Biochemist: The target is 8-oxo-dGTP diphosphatase from Sphingomonadales.

Target sequence: MVEKPLAGEKNSDAASTWMLVVAGAMINAEGLVLMHQRPCGKMYAGLWEFPGGKVEASEMPMQSLVRELREELGIQADPAGLVPAGFAQDMAREGRLPIVLLLYALRAWSGEPQALEGGAVDWFAPSQVLQLPMPPLDRELATALFG

Starting binder: MSEMEELVERILEKYREKYPDEDLRPTGRRPGRGIIMAIFDAIDELFEQGITDASYFAALAEAMKEIQRERYR

Predicted structure:
């Protein structure tokens, strides 16, 4: 499982009922926020989200986020630079697991973000982020962080 | 009081000690910073203890929001 839970996966096991997801609000020196647009041909294609993915049981949440940012964007971040920024949860929707999403903010990394796993990445001012089409949990988190 | 509610109470006590100005209800100020830090610390502690079931964290987060709403109105 290499994508955020909104990317076409179905919950086939009601007994393992929730997914823990980590995501990053990467804020550059100009105060712009990196957002990732989901690729064409996937469920919710075209929606913008904070980059991230599922927490693996063998990793602490911050380690999972650093790994996901490296895999999806090609950047390197130090877990010590991740700052808790928000959390949100959503009950099961038709065909989807319920989700707990943990958002970290970070202002330092090496490398230039690229959409290595498809879709697009781009930088937005906080006010622009609030106007993007986003999955519900990402919108809740963006509103709390920038609204 | 359920086990989850007891855990939330302990977390709120730590939050008040660490961030006393953040707990000063009811200014209407955005009160989430200390709560956010407390939740993330608790999740890390649970992971260190081998408790990684996300449903547990969802229940924790919901209980924290509810108690915060009740206590800081």
């Amino acid at each position: 499982m290499v994508e955020k839970p909104l990317a076409g996966e179905k919950n086939s096991d009601a007994a393992s009922t929730w997914m823990l997801v980590v995501a990053g609000a990467m804020i550059n020196a100009e105060g712009l926020v990196l957002m990732h647009q989901r690729p064409c041909g996937k469920m919710y294609a075209g929606l913008w989200e904070f980059p991230g993915g599922k927490v693996e049981a063998s990793e602490m949440p911050m380690q999972s986020l650093v790994r996901e940012l490296r895999e999806e964007l090609g950047i390197q971040a130090d877990p010590a630079g991740l700052v808790p920024a928000g959390f949100a949860q959503d009950m099961a929707r038709e065909g989807r697991l319920p989700i707990v999403l943990l958002l970290y903010a970070l202002r330092a990394w090496s490398g230039e973000p690229q959409a290595l796993e498809g879709g697009a990445v781009d930088w937005f001012a906080p006010s622009q982020v609030l106007q993007l089409p986003m999955p519900p949990l990402d919108r809740e988190l963006a509103t709390a962080l920038f609204g | 009081m359920s086990e989850m509610e007891e855990l939330v109470e302990r977390i709120l006590e730590k939050y008040r000690e660490k961030y006393p100005d953040e707990d000063l209800r009811p200014t209407g100020r955005r009160p989430g910073r200390g709560i956010i830090m407390a939740i993330f610390d608790a999740i890390d502690e649970l992971f260190e203890q081998g408790i990684t079931d996300a449903s547990y964290f969802a229940a924790l987060a919901e209980a924290m929001k509810e108690i915060q709403r009740e206590r800081y109105r």

Structural biologist: All the structures and outcomes here come from computation, not from measurement.

Biochemist: With D44→S, does the binder become less sticky toward the target?

Structural biologist: No, it's predicted to be about equally sticky. D44, in the binder's second helix, lies against target M60, which serine only grazes. Binder R29 meanwhile picks up target T143. The start remains our working design.

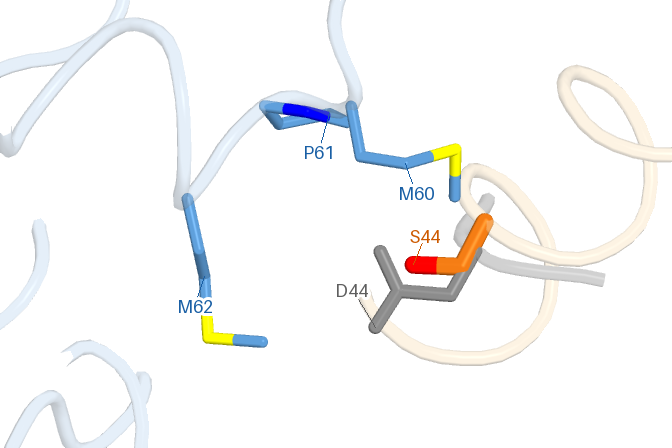
D44→S near target M60 and P61, with the old side chain gray, the new one orange and target residues blue. In every panel, a dashed line is a polar contact in that particular model; the discussion ignores those that don't recur across predictions.

Biochemist: Does the F40→R mutant bind more tightly than the working design?

Structural biologist: No, far less tightly by prediction, so F40 stays. Its ring, also in helix 2, covers target P84, G86, F87, L102, L103 and Y104. With arginine, no reliable bound arrangement emerges. Burying a charge on that largely nonpolar sheet is probably costly.

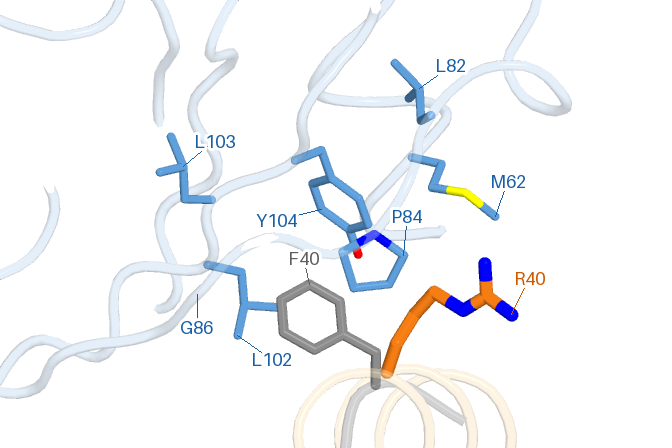
F40→R with target P84, G86, L102 and Y104.

Biochemist: Can I order A54→V without worrying about losing binding?

Structural biologist: Yes, predicted binding holds steady, though we keep alanine. In helix 3, it nestles against target W18, M19 and L20. Valine retains W18 and trades the others for P98, while binder I36 and F40 lose target F87.

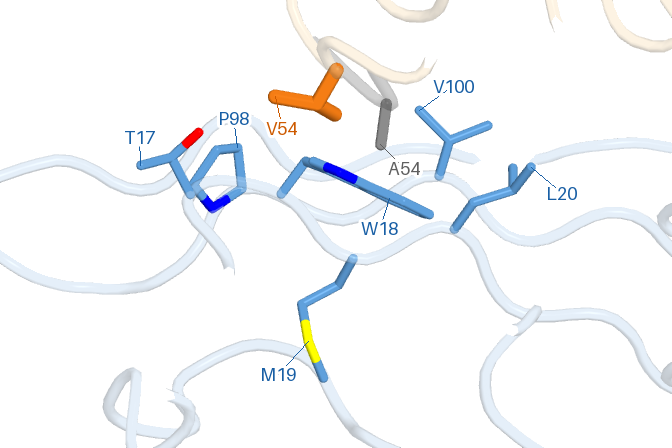
A54→V with target W18, M19, L20 and P98.

Biochemist: Briefly, I36→M + A58→S and binding?

Structural biologist: The pair impairs it in the model and is dropped. I36, in helix 2, spans the target strand from P84 to F87, and methionine misses F87. Serine touches target W18 as alanine does. Binder F40 and K65 also lose F87, so weaker packing there may matter, but I can't blame either mutation alone.

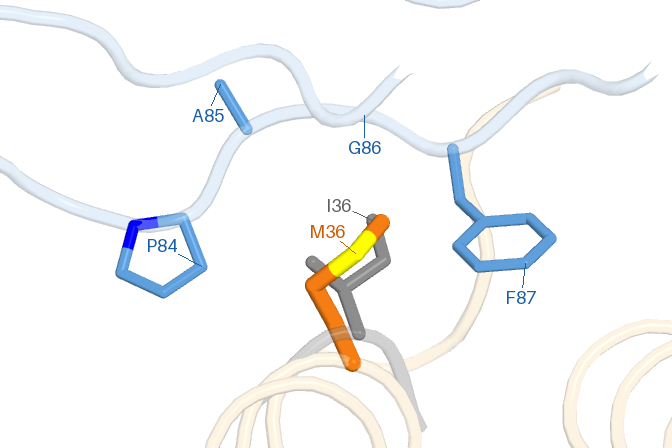
I36→M beside target P84, A85, G86 and F87.

Biochemist: Would F40→L bind weaker or stronger?

Structural biologist: Probably neither; the predictions are roughly equal, and F40 stays. Leucine gives up target G86 and L103 but still reaches P84, F87, L102 and Y104. That suggests the site can do without an aromatic ring.

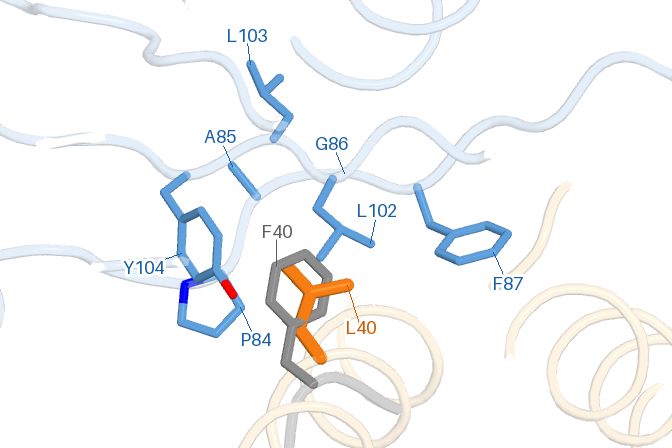
F40→L with target P84, F87, L102 and Y104.

Biochemist: Is F57→Y an upgrade or a downgrade?

Structural biologist: Neither; it's a predicted sideways move, and isn't adopted. This helix 3 ring rests on target L20. Tyrosine keeps that and adds V100, without evident benefit.

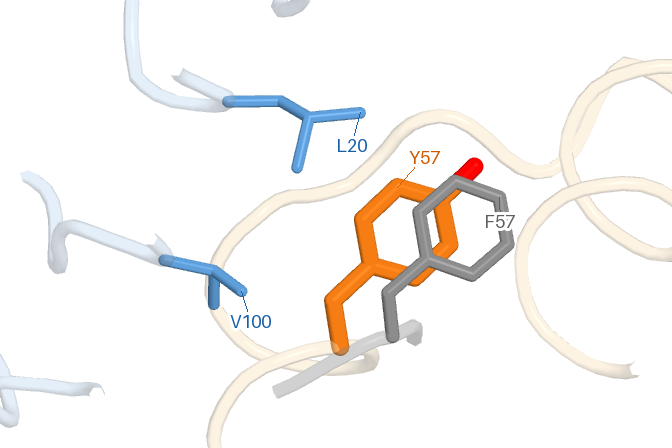
F57→Y beside target L20 and V100.

Biochemist: Does A58→R make the binder less sticky?

Structural biologist: No, about equally sticky in the model, so we keep alanine. Both residues touch target W18 from helix 3. With arginine the binder shifts, and its K65 loses both target F87 and a salt bridge to target E140. The contacts don't explain why that costs so little.

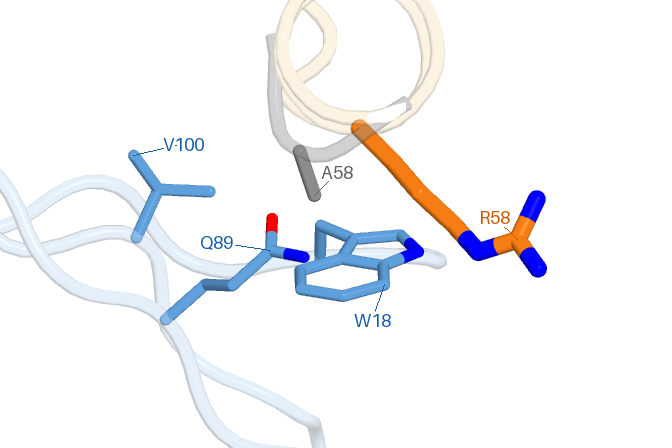
A58→R with target W18, Q89 and V100.

Biochemist: Does A54→L bind more tightly?

Structural biologist: No, it's expected to bind about as tightly. Leucine keeps only target W18 from alanine's contacts, and binder E62 loses its hydrogen bond to target Q89. As with valine, extra bulk seems tolerated but unrewarded. Alanine stays.

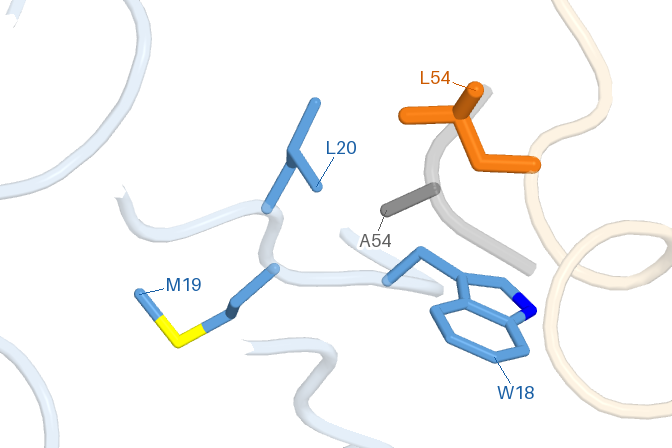
A54→L beside target W18, M19 and L20.

Biochemist: Can I order I39→V without risking binding?

Structural biologist: Yes, predicted binding improves, and this becomes the working design. Valine is one carbon smaller and meets target F87 from helix 2, as isoleucine does. Binder R29 gains target T143, but that also happens with D44→S, so the contacts leave the gain unexplained.

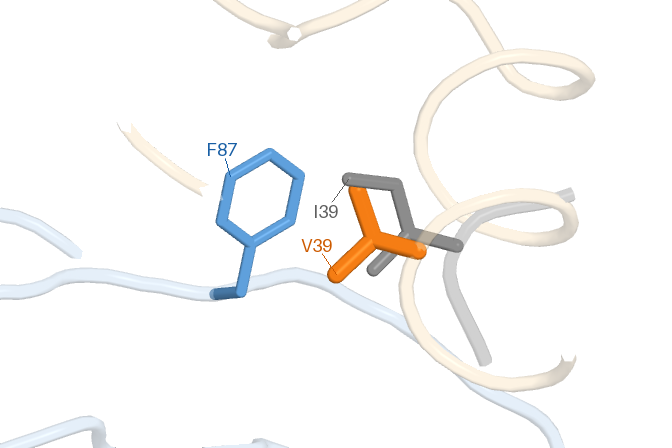
I39→V against target F87.

Biochemist: What about F47→R and binding?

Structural biologist: It improves it, by prediction, and joins V39 in the working design. This helix 2 phenylalanine lies against target L20, V55, M60 and P61. Arginine keeps M60 and hydrogen-bonds to the backbone of target E56, A57 and E59. That loop's carbonyls probably suit arginine's hydrogen-bond donors, which phenylalanine lacks. Binder T52 and F57 also gain target A57 and V100, respectively.

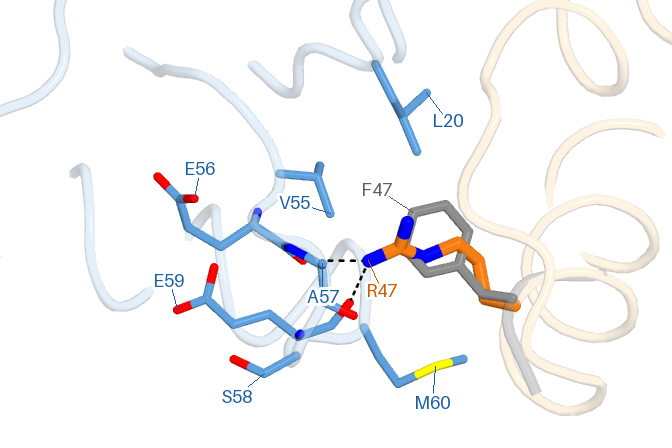
F47→R with target L20 and the loop from V55 to M60.

Biochemist: Would E62→D bind weaker or stronger?

Structural biologist: Roughly the same, the model says, and E62 stays. The shorter acid still hydrogen-bonds from helix 3 to target Q89, so either length appears to serve.

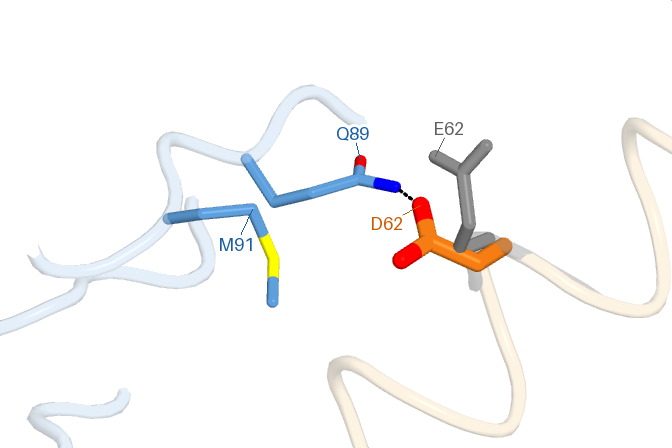
E62→D near target Q89 and M91.

Biochemist: Is I36→M + F40→V an upgrade or a downgrade?

Structural biologist: A large predicted downgrade, which we discard. Both original residues cover the target strand around P84 and F87, and the mutant has no convincing placement on the target. Valine may be too short to fill the site, but I36→M appears in the earlier weakened pair too, and neither mutation is tested alone.

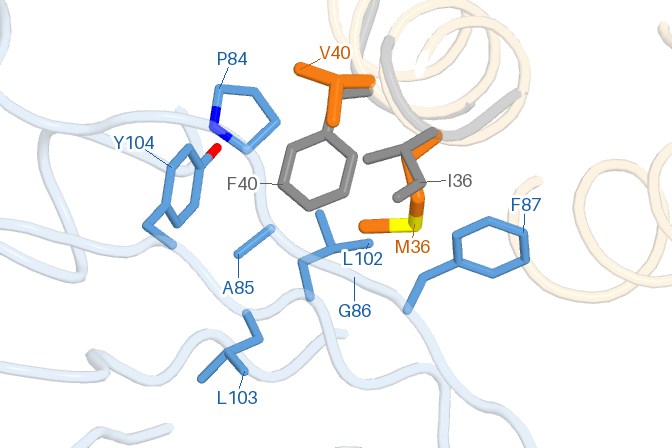
I36→M + F40→V laid onto the working design's pose, with target P84, F87, L102 and Y104.

Biochemist: Does F40→W + R47→M make the binder less sticky?

Structural biologist: Yes, much less sticky in the prediction, so neither is kept. Tryptophan retains phenylalanine's contacts and adds a hydrogen bond to target Y104. Methionine touches target M60 and P61 but cannot make arginine's hydrogen bonds to the loop. Losing those is a plausible cause, though tryptophan's bulk could contribute.

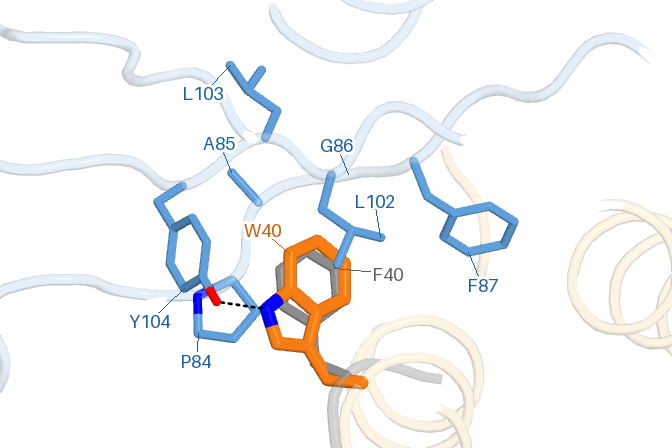
F40→W with target P84, F87, L102 and Y104.

Biochemist: Does M37→V bind more tightly?

Structural biologist: No, computed binding is about the same, and M37 stays. Methionine reaches from helix 2 to target P84, while valine makes no lasting contact. That interaction looks dispensable.

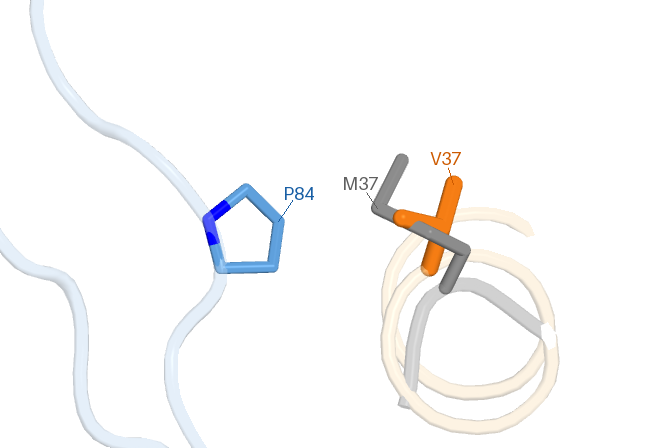
M37→V near target P84.

Biochemist: Can I order F40→H + A61→I without losing binding?

Structural biologist: Yes, binding is predicted to improve, and both enter the working design. Histidine loses target F87 and L103, keeps P84, L102 and Y104, and hydrogen-bonds to Y104 and the G86 backbone. Isoleucine, in helix 3, retains alanine's contact with target F87 and adds Q89. A compact, probably neutral ring may satisfy the sheet's polar groups while isoleucine fills nearby space, but I can't divide the credit.

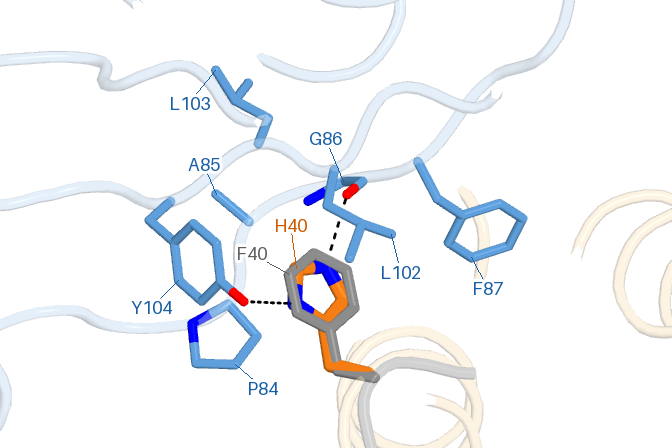
F40→H with target P84, G86, L102 and Y104.

Biochemist: And F57→Y on this background?

Structural biologist: No appreciable predicted effect. Tyrosine again adds target V100 to the L20 contact, and we keep phenylalanine.

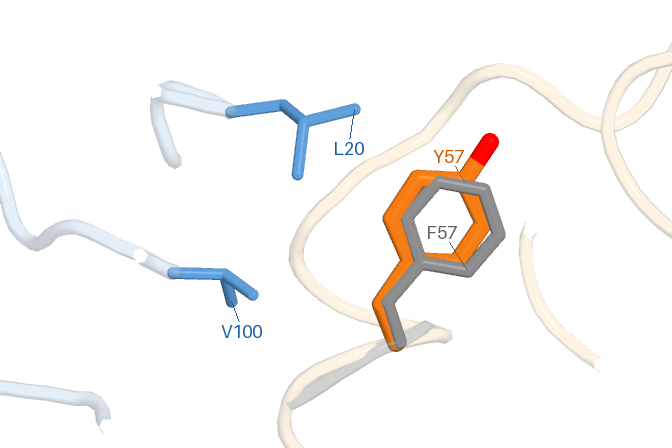
F57→Y with target L20 and V100.

Biochemist: Which design comes out best overall?

Structural biologist: The one carrying I39→V + F40→H + F47→R + A61→I. Its predicted binding is far better than the start's, and its interface is modelled with confidence.

Final binder: MSEMEELVERILEKYREKYPDEDLRPTGRRPGRGIIMAVHDAIDELREQGITDASYFAALIEAMKEIQRERYR

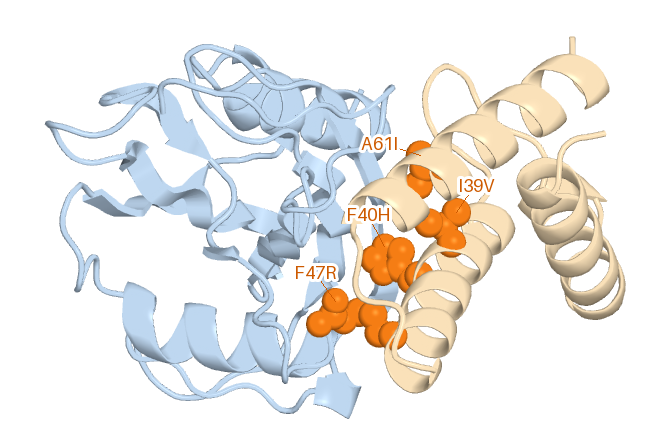
The final complex, with the target pale blue, the binder pale orange and side chains that differ from the start as orange spheres.

Biochemist: So what does this target want from a binder?

Structural biologist: The predictions favor two helices covering its sheet and neighboring loops. Around target P84 to F87, they favor branched nonpolar residues: binder I36, V39 and I61. Binder position 40, over target L102 and Y104, accepts phenylalanine or leucine, and the best design has a hydrogen-bonding histidine there, paired with I61. At binder position 47, they favor arginine donating hydrogen bonds to the backbone of target E56, A57 and E59.

Around target W18 and L20, alanines at binder positions 54 and 58 and phenylalanine at 57 suffice, and larger residues bring no predicted gain. Either acid at binder position 62 reaches target Q89, while positions 37 and 44 tolerate smaller side chains.

The predictions argue against arginine at binder position 40, and against the pairs I36→M + A58→S, I36→M + F40→V and F40→W + R47→M.